# Study Guide: A Two-Helix Minibinder on GrpE

On the helical surface of the target, the protein GrpE from Thermoactinomycetaceae, one leucine lies beneath four side chains of a small binder. Around it are more greasy residues, and at the edge are charged ones. Which changes in the binder suit this surface?

Target sequence (GrpE): MTSKEMNHDQEPRRPVTARELRKAKEARKKLKQEHQEKQGGVDEEEVAQGQEEPVHTPETSSNSTEEQEPAEEQGAGEGEQVLPENPELVFQLLEEQLEKAKEEAAKWKRESEENEERVHRVTAELENFRRRAKKDREESVRYAAVPLVESLLPALDNLERALEAGADSEDAKSLHQGVEMVYRQLLQSLETHGLSQIEAKGQPFNPHEHDAVMEVEVDGVDSGMVVEELQKGYRYKDRVIRPSMVKVSS

Starting binder sequence: GDDEDRRRLRRIYRALSAAANQLIAVAGQVDDEEIAEFLIELADKLKDLMRQVREFMKKIAEE

Predicted structure:
């Protein structure tokens, strides 16, 4: 049934039967189920990172070894002579080893401090991300109906256009009253769910709520005032979903 | 005159048709059955009004 978008003849569409509506809802329900099944491609970043590498392994901080002098015992394999290395040379080698060990300890200390700062920064960034994600989720739920409400605004606009065409005869008055009743029913239902109209005429121009499409000179009116509303604007709860189109004074 | 009335009635007819079509389209997208039925009911009322407009246009044409 690809002809849902039959060309816009001027012929009115026939009413949708309850059976057709039920079929459409079943089709949407199947699509929704297929979409949910496909979202198994999860991603929850395990940010725990489980790497605690720079935990304080106490490396060798210089636990004091007792100040024992090296024993003079000589191992075998070096001949009959005691191979006393020159005591001054042995001391130099030990000093070099100690200096290298200090340099390595300082290097690892610097790297540990840099890693701690890095962990601290990443943790703060994660916390900021989580807070932002929570806020975004709460706003998404609060305003989930905005696309639906936006899709109904053209219907309100068209009903207003029909009402503005006027009612000059007795036959036209009955028609006008019928249109007004449908308009009021739709508008009141939307207002019960959080829609409200933006005030425009007589207000100072506010670019967050009004879209100025014309400027006009009006005697006795200060510059920057809304003098006429050309298209009504609306808010849903606290969000402007469409600004009013207005003429402003210059 | 009759020409102005006819043009006004055509504008009204097109506005009502557009509104009814939009209500029906949104009703097909809505998961909530009560909301969908409400929108369809309003669209049906608009179609009744469109029939009245067509009858007024016929009345003017017969003169």
């Amino acid at each position: 049934m690809t002809s849902k978008e039959m060309n816009h003849d001027q012929e009115p569409r026939r009413p949708v039967t309850a059976r057709e509506l039920r079929k459409a809802k079943e089709a949407r329900k199947k699509l929704k189920q297929e979409h949910q099944e496909k979202q198994g491609g999860v991603d929850e970043e395990e940010v725990a990172q489980g790497q605690e590498e720079p935990v304080h392994t106490p490396e060798t901080s210089s636990n004091s070894t007792e100040e024992q002098e090296p024993a003079e015992e000589q191992g075998a394999g070096e001949g009959e002579q005691v191979l006393p290395e020159n005591p001054e040379l042995v001391f130099q080698l030990l000093e070099e080893q100690l200096e290298k060990a200090k340099e390595e300890a300082a290097k690892w200390k610097r790297e540990s401090e840099e890693n701690e700062e890095r962990v601290h920064r990443v943790t703060a960034e994660l916390e900021n991300f989580r807070r932002r994600a929570k806020k975004d989720r709460e706003e998404s739920v609060r305003y989930a109906a905005v696309p639906l409400v936006e899709s109904l605004l053209p219907a309100l606009d068209n009903l207003e256009r029909a009402l503005e065409a006027g009612a000059d005869s007795e036959d036209a008055k009955s028609l006008h009253q019928g249109v007004e009743m449908v308009y009021r029913q739709l508008l009141q239902s939307l207002e019960t769910h959080g829609l409200s109209q933006i005030e425009a005429k007589g207000q100072p121009f506010n670019p967050h709520e009004h879209d100025a499409v014309m400027e006009v000179e009006v005697d006795g009116v200060d510059s920057g005032m809304v003098v006429e509303e050309l298209q009504k604007g609306y808010r849903y709860k606290d969000r402007v979903i469409r600004p009013s189109m207005v003429k402003v004074s210059s | 005159g009759d020409d102005e009335d006819r043009r006004r009635l055509r504008r009204i007819y097109r506005a009502l048709s557009a509104a009814a079509n939009q209500l029906i389209a949104v009703a097909g997208q809505v998961d909530d059955e009560e909301i969908a039925e409400f929108l369809i009911e309003l669209a049906d009322k608009l179609k009744d009004l469109m029939r009245q407009v067509r009858e007024f246009m016929k009345k003017i044409a017969e003169e």

That leucine is the target's Leu175, touched by the binder's Ile12, Leu49, Val53 and Phe56. Binder helix 1 also lies along the target's Ala155, and its Arg8 pairs with the target's Asp168. Helix 2 adds Leu42 and Leu46 near the target's Val182.

The structures are computed, and so is the direction of every binding change; no measurement has confirmed either. Each mutant is compared with the baseline, the best design so far.

## 1. Positions 21, 30 and 42

Problem: The mutant combines three substitutions: Asn21 to Gln in helix 1, Val30 to Phe in the loop, and Leu42 to Thr in helix 2. Does it beat the baseline?

Solution: This mutant is less likely to bind, by the model, so the baseline stays. Phe30 keeps the target's Leu148 and adds Leu152, while position 21 touches nothing before or after. Leu42 rests on the target's Val182, Gln185 and Leu186; Thr42 keeps only a faint touch on Val182. A likely reason is that threonine is too small and polar to replace that greasy contact.

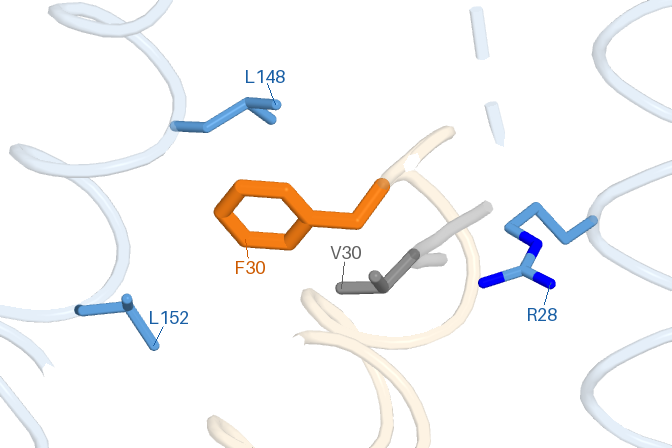
Close-up of Val30 to Phe near the target's Arg28, Leu148 and Leu152, with the old side chain gray, the new one orange and the target's residues blue. Dashes in these pictures mark polar contacts in a single prediction; some don't hold up in repeat predictions, and the text doesn't count them.

## 2. Positions 26 and 47

Problem: Val26 to Ile, in helix 1, adds one carbon to a greasy side chain. Lys47 to Gly, in helix 2, removes a charged one. What happens?

Solution: Very little: by the model, the mutant is about as likely to bind as the baseline, which is kept. Ile26 still touches the target's Ser151 and Leu152 but loses Leu148. Position 47 has no steady target contact either way. Valine and isoleucine are close in character, which may be why the change is tolerated.

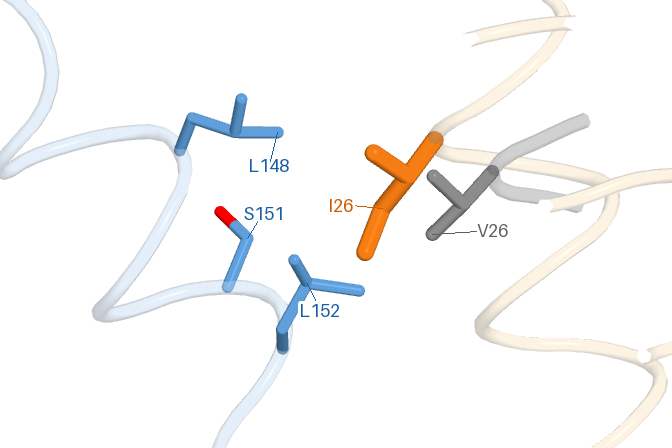
Close-up of Val26 to Ile with the target's Leu148, Ser151 and Leu152.

## 3. Positions 8, 16 and 47

Problem: Arg8 to Gln and Leu16 to Ala both fall in helix 1, and Lys47 to His in helix 2. Can the binder absorb all three?

Solution: The model rates this mutant much less likely to bind, and the baseline is unchanged. Arg8 forms a salt bridge with the target's Asp168, a hydrogen bond to the backbone of Ala165 and a packing contact there; Gln8 keeps only a hydrogen bond to Asp168. Ala16 loses Leu16's contact with the target's Val179. Lost charge and lost greasy bulk may both matter, but the trial cannot separate them.

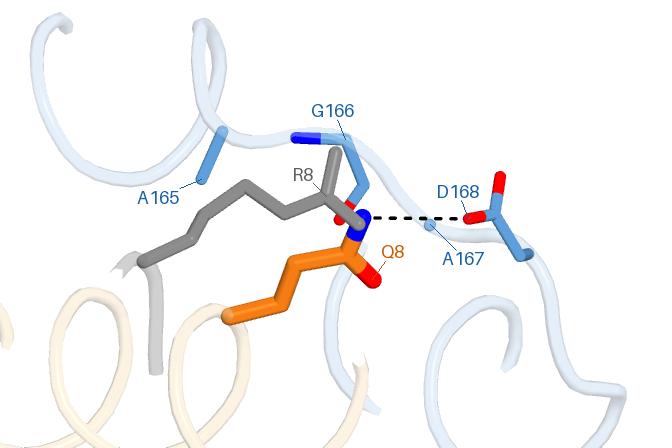
Close-up of Arg8 to Gln with the target's Ala165, Gly166, Ala167 and Asp168.

## 4. Positions 47 and 53

Problem: In helix 2, Lys47 to Ala removes a charge and Val53 to Leu lengthens a greasy side chain. Is longer better?

Solution: Not here. The mutant is less likely to bind, by the model, and the baseline holds. Leu53 still packs against the target's Leu175, as Val53 does, but the binder's Ile12 and Phe56 both lose that leucine. Perhaps the extra size disturbs its neighbors, though position 47 changes too.

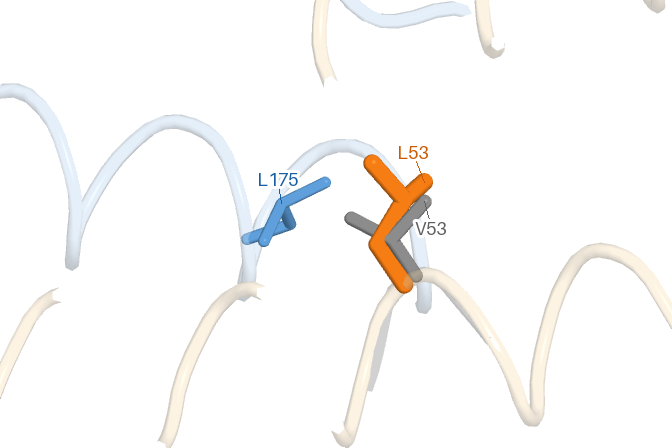
Close-up of Val53 to Leu beside the target's Leu175.

## 5. Positions 18, 20 and 22

Problem: Three substitutions fall in helix 1: Ala18 to Val, Ala20 to Arg and Gln22 to Thr. Do they help or hurt together?

Solution: The mutant is more likely to bind, by the model, and becomes the new baseline with all three substitutions. Val18 packs against the target's Asn158, which Ala18 only grazes. Thr22 keeps the target's Ala155 but gives up Ser151, including a hydrogen bond to its backbone. Arg20 meets nothing on the target. Valine's added bulk may help, but contacts are also lost, including Lys59's salt bridge with the target's Asp171, and no single substitution can take the credit.

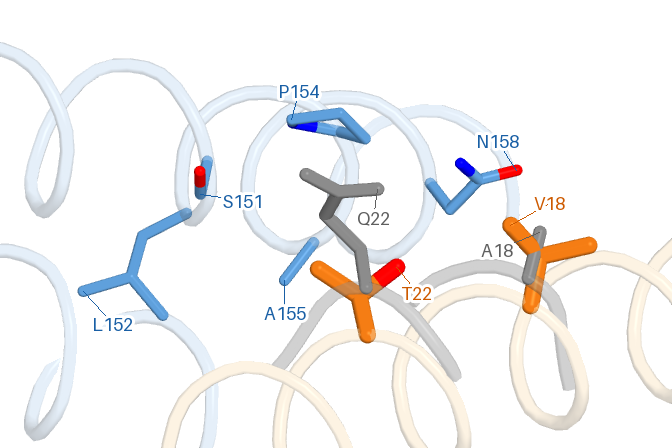
Close-up of Gln22 to Thr and Ala18 to Val with the target's Ser151, Leu152, Pro154, Ala155 and Asn158.

## 6. Positions 19, 44 and 46

Problem: Against the new baseline, Ala19 to Leu enlarges a helix 1 residue, while Asp44 to Asn and Leu46 to Phe alter helix 2. Is there room?

Solution: By the model, this mutant is much less likely to bind, so the baseline stays. Leu19 swaps the target's Leu159 for Leu156, and Phe46 swaps Leu159 and Val182 for Leu186. Position 44 touches nothing. The whole binder shifts, and Arg8 loses its hydrogen bond to the backbone of the target's Ala165. The larger side chains may not fit the original placement.

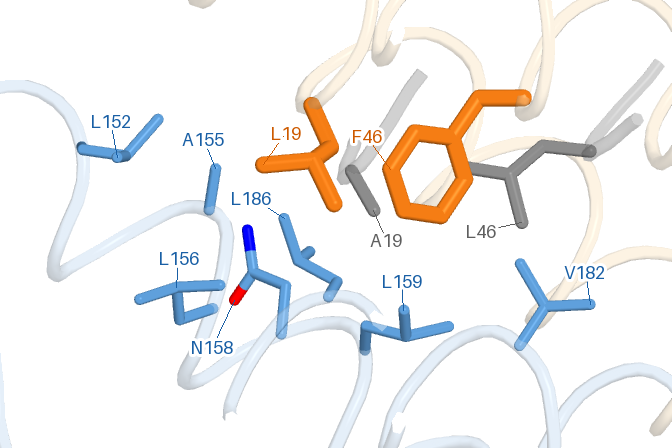
Close-up of Ala19 to Leu and Leu46 to Phe, with target residues including Ala155, Leu156, Leu159, Val182 and Leu186.

## 7. Positions 41, 42 and 47

Problem: Helix 2 takes Glu41 to Tyr, Leu42 to Lys and Lys47 to Met. Can new contacts pay for a lost leucine?

Solution: The baseline survives, because the model finds this mutant less likely to bind. Lys42 gains a hydrogen bond to the target's Gln185 but loses Leu186, and Met47 reaches the target's Pro15. Tyr41 makes no steady contact. The binder also shifts. A charged lysine is probably a poor substitute for leucine beside greasy residues.

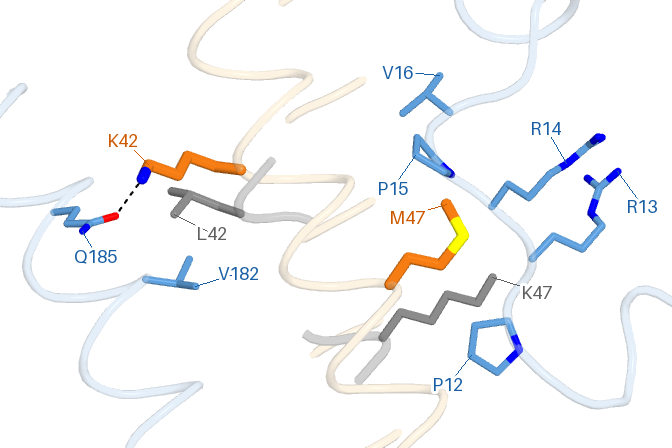
Close-up of Leu42 to Lys and Lys47 to Met, with target residues including Pro15, Val16, Val182 and Gln185.

## 8. Positions 15 and 27

Problem: Ala15 to Val and Ala27 to Glu both lie in helix 1. One adds bulk, the other charge. How does the mutant fare?

Solution: Much less likely to bind, by the model; the baseline stands. Val15 touches the same target residues as Ala15: Asn158, Arg161 and Ala162. Glu27, like Ala27, touches none. Yet the binder shifts, and Ile12 and Leu16 both lose the target's Ala162. Valine's extra size may push the helix away, but the contacts do not settle it.

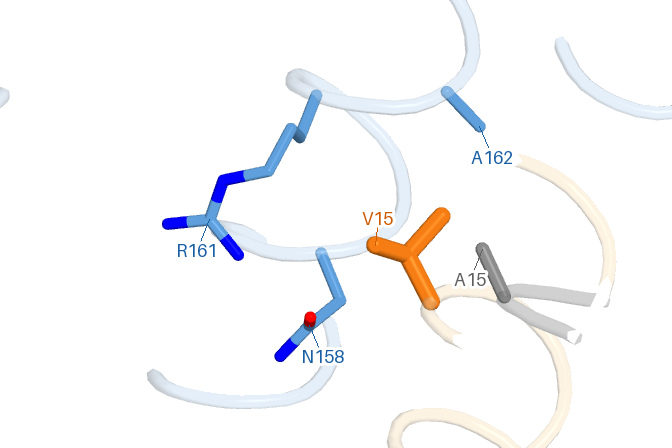
Close-up of Ala15 to Val with the target's Asn158, Arg161 and Ala162.

## 9. Positions 16 and 29

Problem: Leu16 to Met trades one greasy side chain for another, and Gln29 to Tyr brings in an aromatic ring, both in helix 1. Is the first trade harmless?

Solution: The pair leaves the mutant much less likely to bind, by the model, and the baseline is kept. Leu16 packs against the target's Ala162 and Val179, which Met16 only grazes. Tyr29 loses Gln29's slight touch on Ser151. The binder shifts as well. Methionine's more flexible chain may fill this spot less well than leucine.

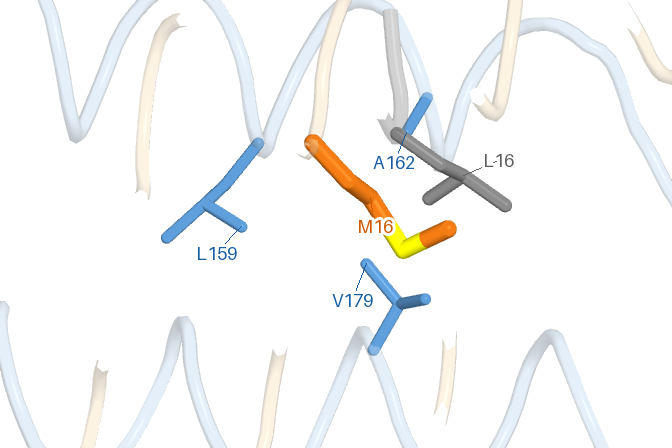
Close-up of Leu16 to Met with the target's Leu159, Ala162 and Val179.

## 10. Positions 31 and 52

Problem: Asp31 to Ser removes a loop charge, and Gln52 to Met makes a helix 2 residue greasier. Neither seems drastic. What is the result?

Solution: A mutant much less likely to bind, by the model, so the baseline remains. Position 31 has no steady contact before or after, and Met52 keeps only a light touch on the target's Leu175. The binder shifts, however, and Arg8 loses its hydrogen bond to the backbone of the target's Ala165. The local contacts do not explain so large a drop.

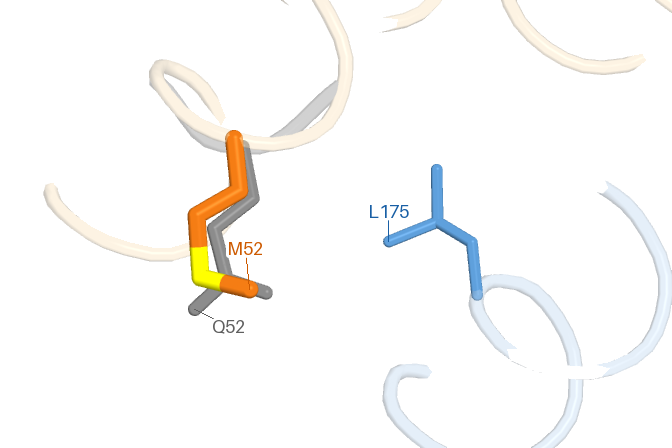
Close-up of Gln52 to Met beside the target's Leu175, with the old binder laid onto the new pose.

## 11. Positions 19, 38 and 49

Problem: Ala19 to Phe fills out helix 1; in helix 2, Phe38 to Tyr adds a hydroxyl and Leu49 to Ala removes bulk. Do the gains outweigh the loss?

Solution: They do not: the mutant is much less likely to bind, by the model, and the baseline stays. Phe19 reaches four target residues, including Leu152 and Leu186, and Tyr38 gains hydrogen bonds to Ser189. But Ala49 loses all of Leu49's packing on the target's Leu175, Gly178 and Val179, and the binder shifts. The lost greasy bulk at 49 is one likely cause; the large ring at 19 may be another.

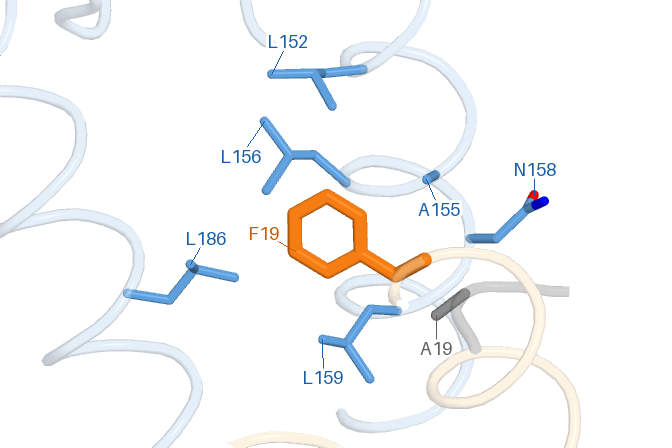
Close-up of Ala19 to Phe, with target residues including Leu152, Ala155, Leu156 and Leu186.

## 12. Positions 30 and 41

Problem: Val30 to Arg puts a positive charge in the loop, and Glu41 to Gln removes a negative one from helix 2. Does the interface accept them?

Solution: By the model, the mutant is much less likely to bind, and the baseline is not replaced. Arg30 still packs against the target's Leu148, but the binder's Val26 loses it. Position 41 has no steady contact. Arginine's charge may sit poorly beside a leucine, and the target's Arg28, also positive, is nearby.

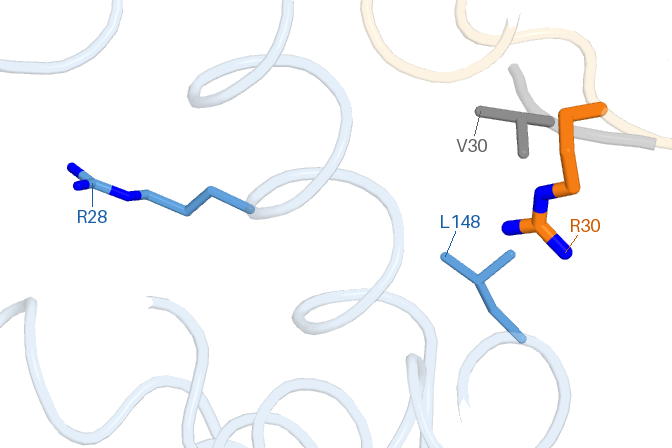
Close-up of Val30 to Arg with the target's Arg28 and Leu148.

## 13. Positions 37 and 45

Problem: In helix 2, Glu37 to Pro introduces a residue that often disrupts helices, and Lys45 to Leu swaps charge for grease. Which way does binding go?

Solution: Down, and by a wide margin: the model calls the mutant much less likely to bind. The baseline carries on. Leu45 keeps the target's Val182 but loses Lys45's hydrogen bond to Gln185. Pro37 touches nothing, and the binder shifts. Proline's effect on the helix is a plausible cause, but the lost hydrogen bond may contribute.

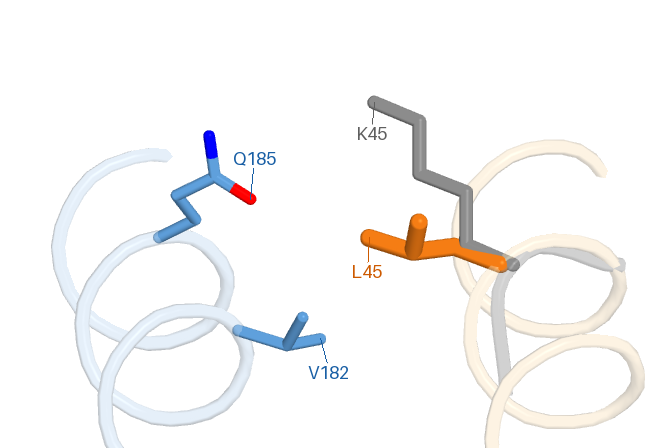
Close-up of Lys45 to Leu with the target's Val182 and Gln185, with the old binder laid onto the new pose.

## 14. Positions 5 and 44

Problem: Asp5 to Arg reverses a charge in helix 1, while Asp44 to Glu keeps the charge in helix 2 and lengthens the side chain. Does either matter?

Solution: Together they make the mutant more likely to bind, by the model, and it becomes the new baseline. Neither position has a steady target contact, before or after. Elsewhere, Arg8 and Lys59 gain salt bridges with the target's Asp168 and Asp171, and Ile40 packs against Leu21. Replacing a negative charge with a positive one at position 5 may suit this acidic edge, but the trial does not isolate it.

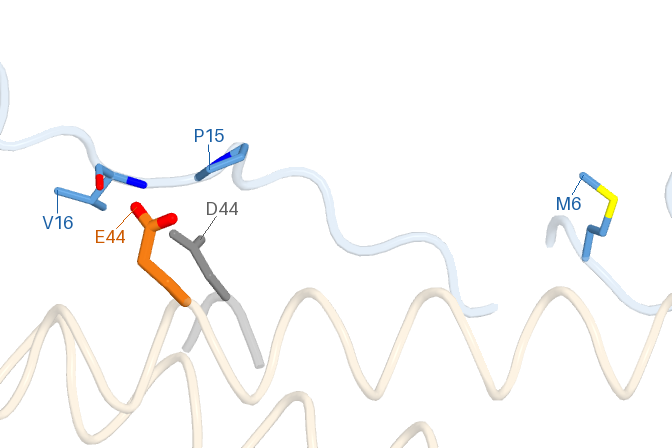
Close-up of Asp44 to Glu with the target's Met6, Pro15 and Val16.

## 15. Positions 8, 10 and 49

Problem: Arg8 to Phe and Arg10 to Glu remove two positive charges from helix 1, and Leu49 to Val trims helix 2. Can the baseline be improved this way?

Solution: The mutant is much less likely to bind, by the model, and the baseline stands. The model cannot place this binder reliably, so there are no new contacts to interpret. What is at stake is clear from the baseline: Arg8's salt bridge with the target's Asp168, and Leu49's packing on Leu175, Gly178 and Val179. Losing positive charge near an acidic residue is a likely part of the problem.

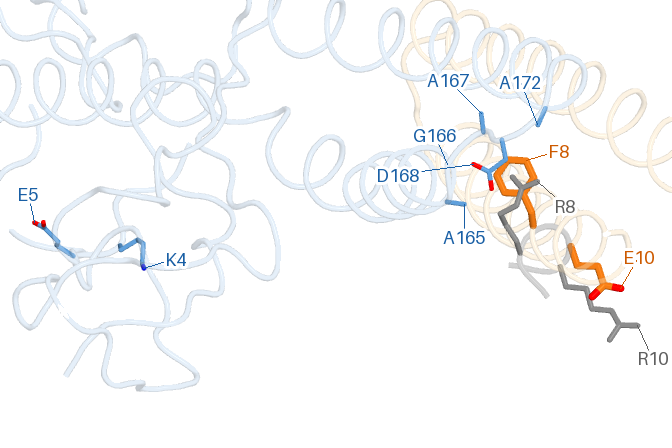
Close-up of Arg8 to Phe and Arg10 to Glu, with target residues including Glu5, Ala165 and Asp168.

## What this target wants from a binder

The best design overall is the mutant from problem 14. It carries Asp5 to Arg, Ala18 to Val, Ala20 to Arg, Gln22 to Thr and Asp44 to Glu, and by the model it is much more likely to bind than the starting design.

Final binder sequence: GDDERRRRLRRIYRALSVARNTLIAVAGQVDDEEIAEFLIELAEKLKDLMRQVREFMKKIAEE

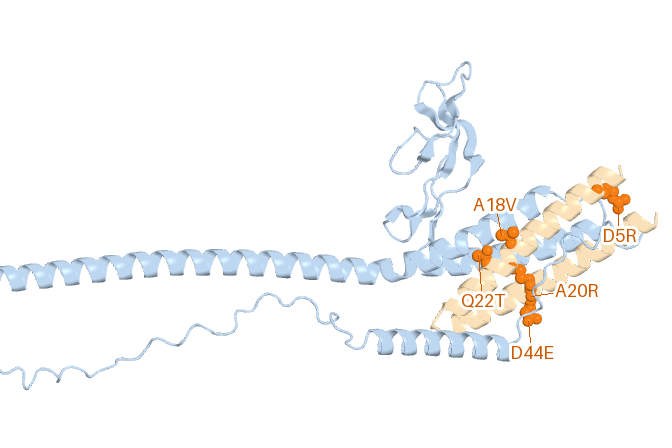
The whole final complex, with the target pale blue, the binder pale orange and the side chains that differ from the start shown as orange spheres.

Every mutant combines substitutions, so these lessons are leanings, not proofs. The predictions favor greasy side chains in the middle of the interface: leucine at 16, 42, 46 and 49, and valine at 53. Every replacement tried at these positions belongs to a mutant that scores worse, even when the newcomer is also greasy. Position 26 is more forgiving, accepting valine or isoleucine. In the loop, valine at 30 is favored over phenylalanine or arginine.

Where helix 1 runs close to the target, the predictions favor alanine at 15 and 19; larger residues there appear only in losing mutants. Valine at 18 and threonine at 22 come with a gain, though their separate shares are unknown.

At the edge, the predictions favor positive charge facing the target's acidic residues: Arg8 toward Asp168 and Lys59 toward Asp171. Lys45, which bonds to the target's Gln185, also looks worth keeping. What to avoid, on this evidence, is polar or shrunken side chains in the greasy center, added bulk at 15 and 19, and loss of the positive charge at 8. New contacts alone are no guarantee: several losing mutants gain some while the binder shifts out of place.